# Mutating an antibody against a bacterial lysine–tRNA ligase

The target is a bacterial lysine–tRNA ligase, or one domain of it: MELQFVESSMIQAFGYDEKTETLLVIFNSGKTYQYSEVPKETYEGLLASDSKGSYMRNFVIDCYPYVLMKKR

The starting binder is an antibody Fv: VH: QVQLVQSGAEVKKPGASVKVSCKAFGYTFTRHAIHWVRQAPGQGLEWVGYIHPRRGRTSYAQKFQGRVTMTRDTSISTAYMELSRLRSDDTAVYYCARPSDHDYSSLFFQYWGQGTMVTVSS VL: DIQMTQSPSSVSASVGDRVTIACRASQSINDFLNWYQQRPGKAPQLLIYAADDLASGVPSRFSGSGSGTDFTLTINSLQPEDFATYYCQQHSNRPYTFGGGTKLEIK

In silico complex, binder last:
């Protein structure tokens, strides 16, 4: 999975694995979330969006299964 | 507080369909997925799928793909699971479940409905 | 699909005993493992999430451990209300599979 680093008020980076439909998001808080069952179209929308935070709130958060990655 | 209330028991013949409802109380319905889990008599738990009410997105276990349809009506905070072409091995208690409010994961189920017995017999 | 294998399938024990239940995943699931308790005629109840974190309101006699493929649930000083069936569940990959269950019966 290749990470895309961005300038955003909400997130530092994200990456996508098309085979597993997995979106990984590193938030500015330092927390890393894994979102499951994310269609490629949603990832492409995030890539193309002018506001990553707005896209996250509208199309990712409260839309897909998630888990917070532990630091262990 | 958070409560999931399911429709009553159903008796069906093979080949019919059943639609089970799950009405949600005590939280913002569109913020959390509703998962469906079934349990055949004397058997373990089996994940069927989920619907996320916000955009109506569904995800099904491959075993049920083509026979299960999950829908919701956000105006009455209710999720539905319809299973078609029923056969005797679909006899089970069907539970709806909602993830914890905890920010760790949306995949551990803290709130469960009371279950709906669906009996399929000829 | 990730298979979850629980052992033993049943165990008889007395009040006050210590009981350990095992769950093994067919591939690594990190710590994406939950434990549920199900009393007869009732819906399952969450006990443990993230392999080792107690859910709200769960007594401290319950504990979880493990990561990767091998996990355990331990009940210290068994109480009458603990006689139930216990299920592990992975949430690493769809379908989010459960173990076959371990029935804990009074001796």
């Amino acid at each position: 999975m290749e990470l895309q680093f961005v300038e955003s008020s909400m997130i530092q980076a994200f990456g996508y694995d098309e085979k597993t439909e997995t979106l990984l998001v590193i938030f500015n808080s330092g927390k890393t979330y894994q979102y499951s069952e994310v269609p490629k179209e949603t990832y492409e929308g995030l890539l193309a969006s002018d506001s990553k935070g707005s896209y996250m709130r509208n199309f990712v958060i409260d839309c897909y299964p998630y888990v917070l990655m532990k630091k262990r | 507080q958070v409560q999931l209330v399911q429709s009553g028991a159903e008796v069906k013949k093979p080949g019919a369909s059943v639609k089970v409802s799950c009405k949600a109380f005590g939280y913002t319905f569109t913020r959390h997925a509703i998962h469906w889990v079934r349990q055949a008599p004397g058997q373990g738990l089996e994940w069927v799928g989920y619907i996320h009410p916000r955009r109506g997105r569904t995800s099904y276990a491959q075993k049920f793909q083509g026979r299960v349809t999950m829908t919701r009506d956000t105006s009455i905070s209710t999720a539905y699971m319809e299973l078609s072409r029923l056969r005797s091995d679909d006899t089970a208690v069907y539970y709806c479940a909602r993830p914890s409010d905890h920010d760790y994961s949306s995949l551990f189920f803290q709130y469960w409905g009371q279950g709906t017995m669906v009996t399929v017999s000829s | 699909d990730i298979q979850m294998t629980q052992s033993p399938s049943s165990v008889s024990a007395s009040v006050g005993d210590r009981v350990t239940i095992a769950c093994r995943a067919s591939q690594s699931i990190n710590d994406f493992l939950n434990w549920y308790q199900q009393r007869p005629g009732k819906a399952p109840q969450l006990l443990i999430y993230a392999a080792d974190d107690l859910a709200s309101g769960v007594p401290s006699r319950f504990s979880g451990s493990g990561s990767g493929t091998d996990f355990t649930l331990t009940i210290n000083s068994l109480q009458p209300e603990d006689f139930a069936t216990y299920y592990c569940q992975q949430h690493s990959n769809r379908p989010y599979t459960f173990g076959g269950g371990t029935k804990l019966e009074i001796k």

Heavy- and light-chain residues carry the prefixes H: and L:, and target residues have none. Numbering is sequential along each chain.

Heavy-chain loop CDR-H2 faces Glu37 and the helix and loop from Arg57 to Pro65. CDR-H3 runs along the strand from Tyr66 to Leu68, while the light chain reaches Glu37, Val67 and Lys70. All structures and binding effects described here are computed, not measured.

## H:His52Phe

H:His52 rests against Asp62 and Cys63 and hydrogen-bonds to the Asp62 backbone. How would you describe the impact of phenylalanine on binding?

Result: Positive, by prediction, and this candidate becomes the running best. The ring gives up the hydrogen bond but extends its packing to Tyr64 and Pro65. The broader nonpolar contact probably outweighs the lost bond.

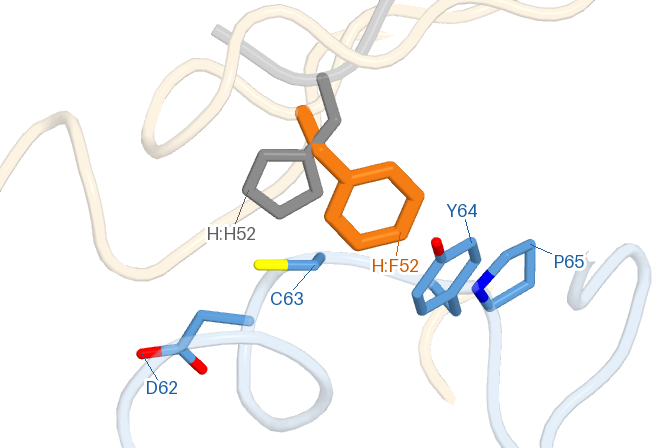
H:His52Phe beside Asp62 to Pro65, with the old side chain gray, the new one orange and target residues blue. Throughout, dashed lines are the polar contacts of just the one model drawn; some don't hold up in repeat predictions, and the text doesn't count them.

## H:Ser106Leu

In CDR-H3, H:Ser106 lies against Tyr66 and bonds to its backbone through both main chain and hydroxyl. Is leucine an improvement or a regression?

Result: A large predicted regression. Leucine still touches Tyr66 but makes neither hydrogen bond. It lacks a hydroxyl, and its bulk may push the backbones apart.

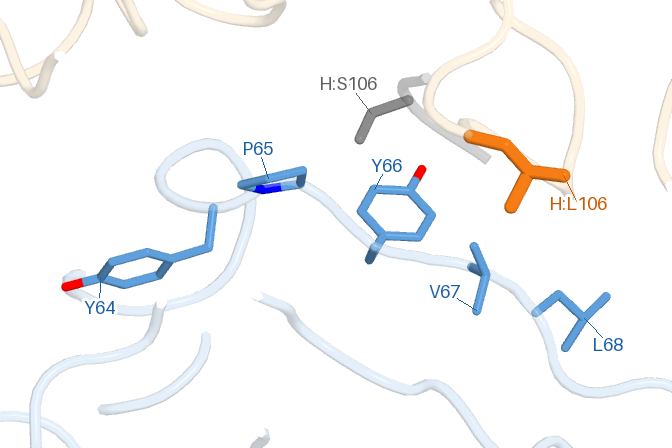
H:Ser106Leu beside Tyr64 to Leu68.

## H:Ser105Pro

H:Ser105 also bonds to the Tyr66 backbone, and it touches Val67. Would proline be worth keeping?

Result: No, predicted binding declines sharply. Proline retains the Val67 contact, but the Tyr66 bond disappears, as does the backbone bond between H:Tyr104 and Leu68. Its rigid ring probably distorts the loop's pairing with the strand.

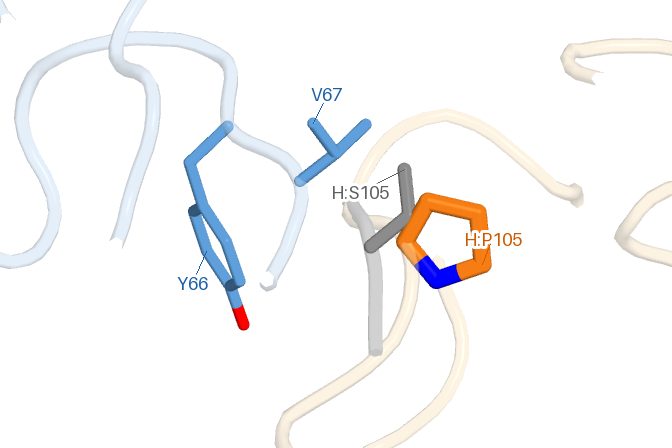
H:Ser105Pro with Tyr66 and Val67.

## H:Ser106Pro

H:Ser106 still holds the Tyr66 backbone in the running best. What impact would proline have here?

Result: Negative, as modelled. Proline meets Pro65 and Tyr66 but has neither a hydroxyl nor an amide hydrogen. As with leucine, packing seems a poor substitute for serine's hydrogen bonds.

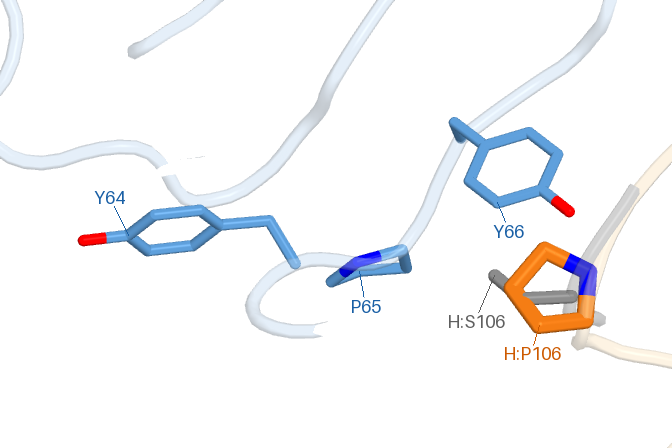
H:Ser106Pro with Tyr64, Pro65 and Tyr66.

## H:Arg55Val

In CDR-H2, H:Arg55 bonds to the Asn58 backbone and leans on Phe59 and Cys63. Is valine a step forward or back?

Result: Neither; it is predicted to perform on par, so arginine stays. Valine keeps only the Cys63 contact, but H:Arg54 picks up a bond to the Asn58 backbone, which may compensate.

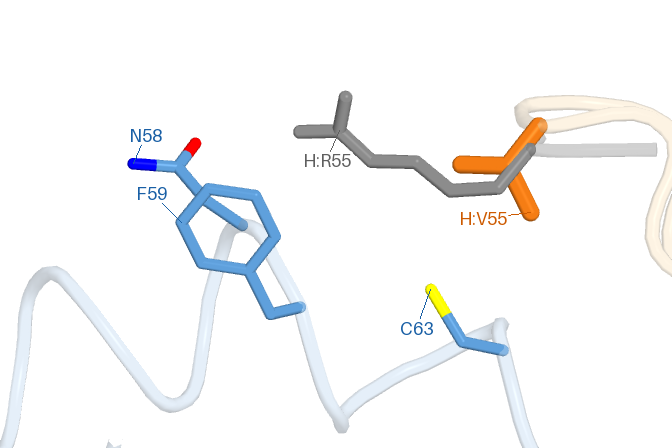
H:Arg55Val with Asn58, Phe59 and Cys63.

## H:Arg54Lys

H:Arg54 donates hydrogen bonds to the backbone of the target's Arg57 and Ile61, near the end of a helix. Would lysine be worth adopting?

Result: Yes, predicted binding improves, and it joins H:Phe52 in the running best. Lysine preserves those bonds and also settles against Asp62 and Cys63. Its slimmer tip may fit more closely while still offering positive charge to the carbonyls.

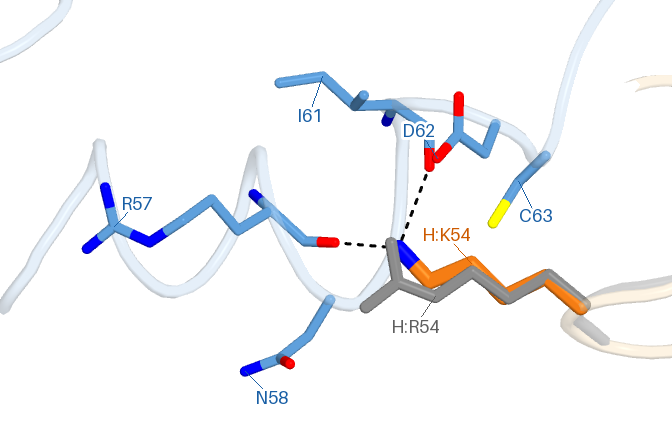
H:Arg54Lys with Arg57, Ile61, Asp62 and Cys63.

## L:Ala50Tyr

In CDR-L2, L:Ala50 only grazes Lys70. How would tyrosine affect binding?

Result: Negatively, by prediction. Tyrosine contacts Val67 and Lys70 and bonds to the Leu68 backbone, while H:Tyr104 shifts its packing from Val67 to Leu68. Crowding is possible, but the contacts alone do not explain the decline.

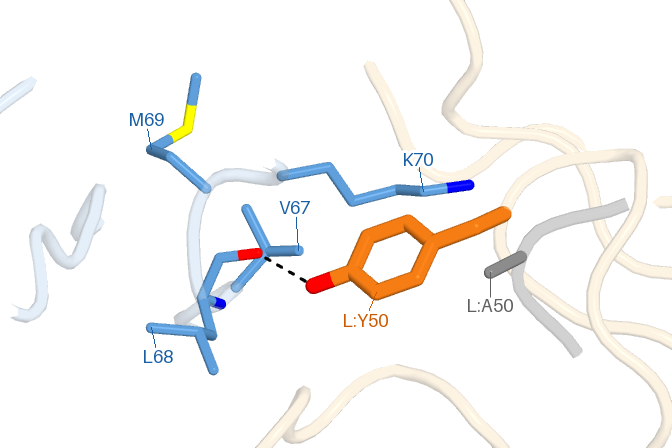
L:Ala50Tyr beside Val67 to Lys70.

## H:Leu107Asp

In CDR-H3, H:Leu107 sits against Pro65. Is aspartate an improvement or a regression?

Result: Neither; computed binding is about the same, and leucine stays. Aspartate merely brushes Pro65 and Tyr66, and L:Tyr96 loses its bond to Glu37. Leucine's packing appears to contribute little.

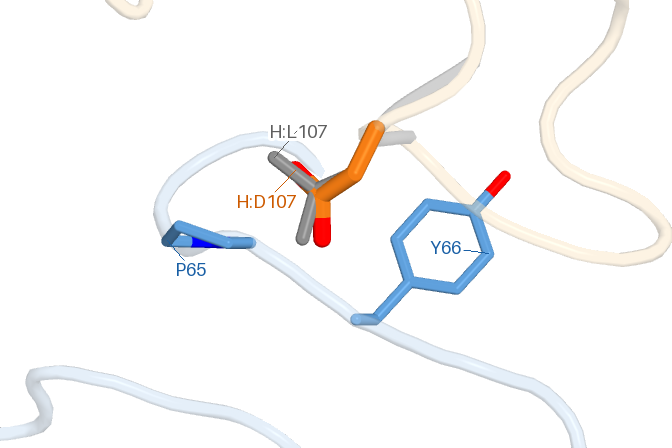
H:Leu107Asp with Pro65 and Tyr66.

## H:Lys54Asn

H:Lys54 stretches past Asp62 and Cys63 to the Arg57 and Ile61 backbone. Would asparagine be worth keeping?

Result: No, predicted binding falls steeply. Asparagine loses the hydrogen bonds and scarcely reaches Ile61, Asp62 and Cys63. It probably lacks the length and positive charge that let lysine and arginine engage those carbonyls.

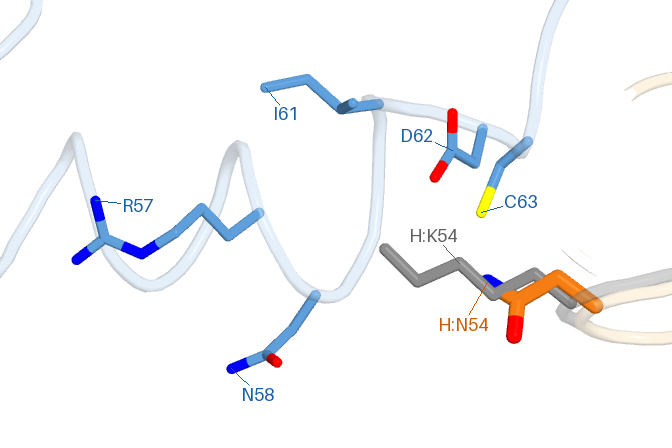
H:Lys54Asn with Arg57, Ile61, Asp62 and Cys63.

## H:Arg57Trp/H:Tyr104Glu/H:Ser106Met

H:Arg57 bonds to the Glu37 backbone and touches Tyr64. H:Tyr104 touches Val67 and pairs backbones with Leu68, and H:Ser106 holds Tyr66. What is the impact of tryptophan, glutamate and methionine together?

Result: Strongly negative, as modelled. Tryptophan trades Glu37 for Cys63 contact and a bond to Tyr64, and glutamate forms a salt bridge with Lys70. Methionine meets Pro65 and Tyr66 without serine's bonds. That loss echoes the earlier H:Ser106 candidates, though blame cannot be assigned to one mutation.

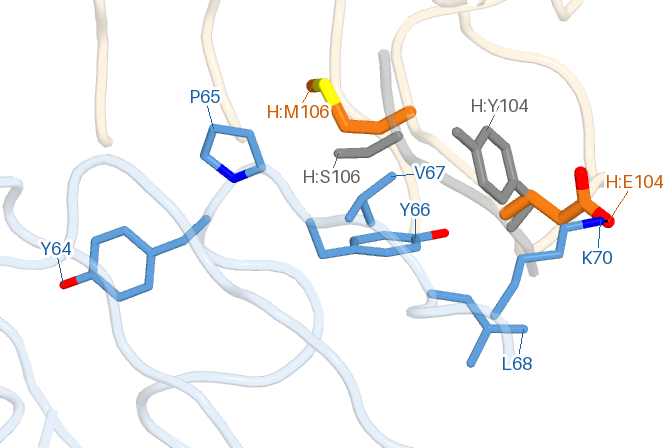
H:Tyr104Glu/H:Ser106Met beside Tyr64 to Leu68 and Lys70.

## H:Arg55Ile

H:Arg55 still contacts Asn58, Phe59 and Cys63, now with H:Lys54 next door. Is isoleucine better or worse?

Result: Worse, by prediction. Like valine, it keeps only Cys63, so its own contacts do not explain the difference. This time no neighbor picks up the Asn58 bond, which may leave the loss uncompensated.

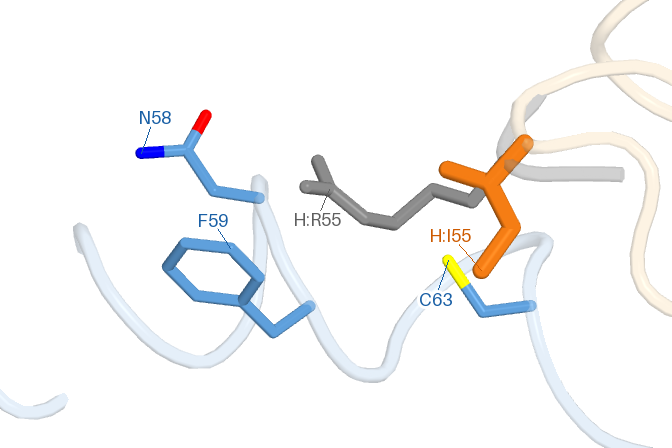
H:Arg55Ile with Asn58, Phe59 and Cys63.

## H:Tyr104Glu

H:Tyr104 rests on Val67 and shares a backbone bond with Leu68. Would glutamate be worth adopting on its own?

Result: No, predicted binding declines. The backbone bond survives and glutamate pairs with Lys70, but the Val67 contact goes and L:Asp52 loses its own salt bridge to Lys70. The new charge may simply compete for a lysine that already has partners.

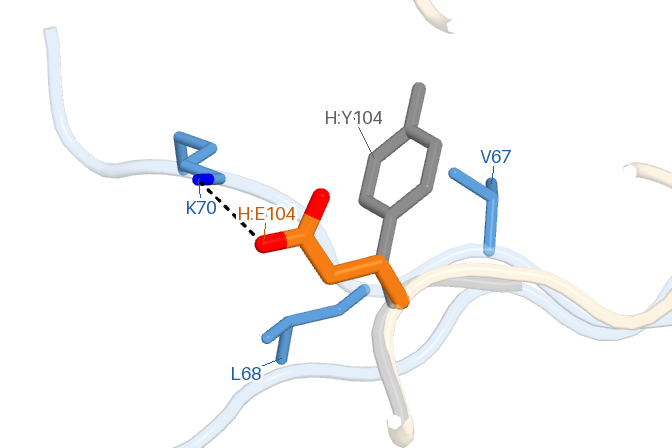
H:Tyr104Glu with Val67, Leu68 and Lys70.

## H:His102Gln/L:His91Ile/L:Ser92Pro

In the running best, H:His102 only skims Tyr66. In CDR-L3, L:His91 grazes Val67, and L:Ser92 has no lasting target contact. How would glutamine, isoleucine and proline affect binding?

Result: Positively, by prediction, and all three enter the running best. Glutamine and isoleucine remain marginal contacts, while proline packs against Val67. H:Asp103 gains packing with Tyr33, and H:Tyr104 leaves Val67. Proline's nonpolar contact may help, but no candidate isolates it.

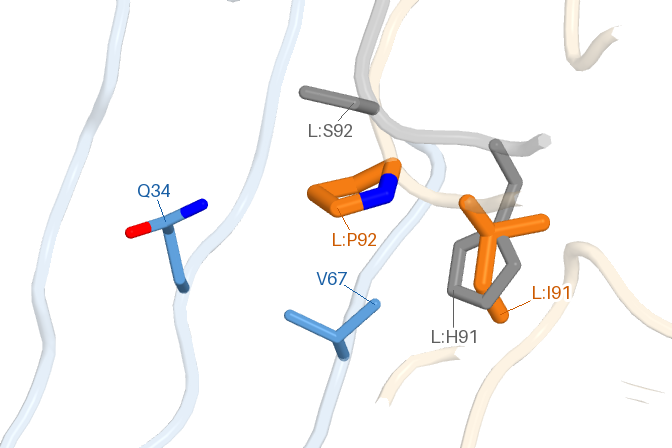
L:His91Ile/L:Ser92Pro with Gln34 and Val67.

## H:Tyr104Arg/H:Ser106Arg/L:Phe32Tyr

H:Tyr104 and H:Ser106 bond to the Leu68 and Tyr66 backbone, respectively, and L:Phe32 in CDR-L1 covers Val67. Are two arginines and a tyrosine an improvement or a regression?

Result: A large predicted regression. H:Arg104 keeps the backbone bond and contacts Tyr33, Tyr66 and Leu68, but H:Arg106 loses Tyr66 and sits near the like-charged Lys70. L:Tyr32 leaves Val67, and H:Asp103 loses Lys31 and Tyr33. Lost bonds and repulsion may both contribute, though the mutations' shares are unknown.

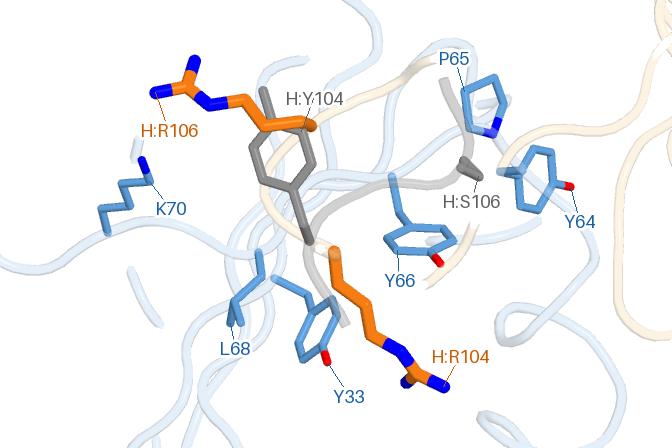
H:Tyr104Arg/H:Ser106Arg with Tyr33, Tyr66, Leu68 and Lys70.

## L:Ala50Asp

L:Ala50 remains at the fringe of Lys70. Would aspartate be worth keeping?

Result: No, predicted binding drops sharply. Aspartate forms a salt bridge with Lys70, while L:Pro92 loses Val67. These contacts hardly account for so large a drop. Perhaps the position is too tight for more than alanine, and another acid near L:Asp52 and L:Asp53 adds repulsion.

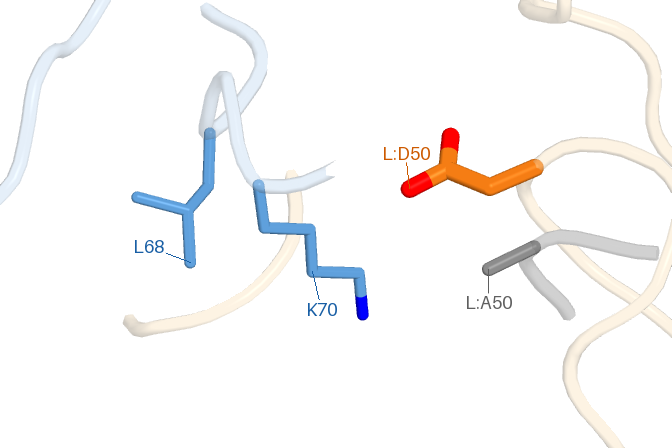
L:Ala50Asp with Leu68 and Lys70.

## The final design

The overall best carries H:His52Phe/H:Arg54Lys/H:His102Gln/L:His91Ile/L:Ser92Pro. It is predicted to bind far better than the start, with a confidently modelled interface.

Its sequence is: VH: QVQLVQSGAEVKKPGASVKVSCKAFGYTFTRHAIHWVRQAPGQGLEWVGYIFPKRGRTSYAQKFQGRVTMTRDTSISTAYMELSRLRSDDTAVYYCARPSDQDYSSLFFQYWGQGTMVTVSS VL: DIQMTQSPSSVSASVGDRVTIACRASQSINDFLNWYQQRPGKAPQLLIYAADDLASGVPSRFSGSGSGTDFTLTINSLQPEDFATYYCQQIPNRPYTFGGGTKLEIK

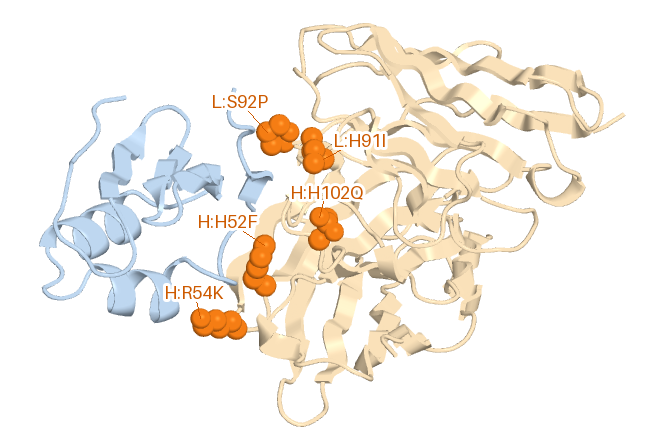
The final complex, with the target pale blue, the binder pale orange and side chains that differ from the start as orange spheres.

## What this target wants

Along the target's strand, the predictions favor backbone hydrogen bonding: serines at H:105 and H:106 hold Tyr66, and the main chain of H:Tyr104 holds Leu68. Around Asp62 and Cys63, they favor a nonpolar aromatic ring at H:52 and a long, positive donor at H:54, with lysine the best tried. Arginine is the safest choice at H:55, whereas H:107 tolerates aspartate.

The favored design also covers Val67 with nonpolar L:Phe32 and L:Pro92, the latter supported only together with H:Gln102 and L:Ile91. It retains salt bridges from H:Arg31 to Asp62, H:Asp103 to Lys31, L:Asp31 to Lys70 and L:Arg94 to Glu37, although no candidate mutates those positions.

The predictions disfavor proline at either CDR-H3 serine, bulk at H:106, a short neutral side chain at H:54, tyrosine or aspartate at L:50, and additional acids facing Lys70.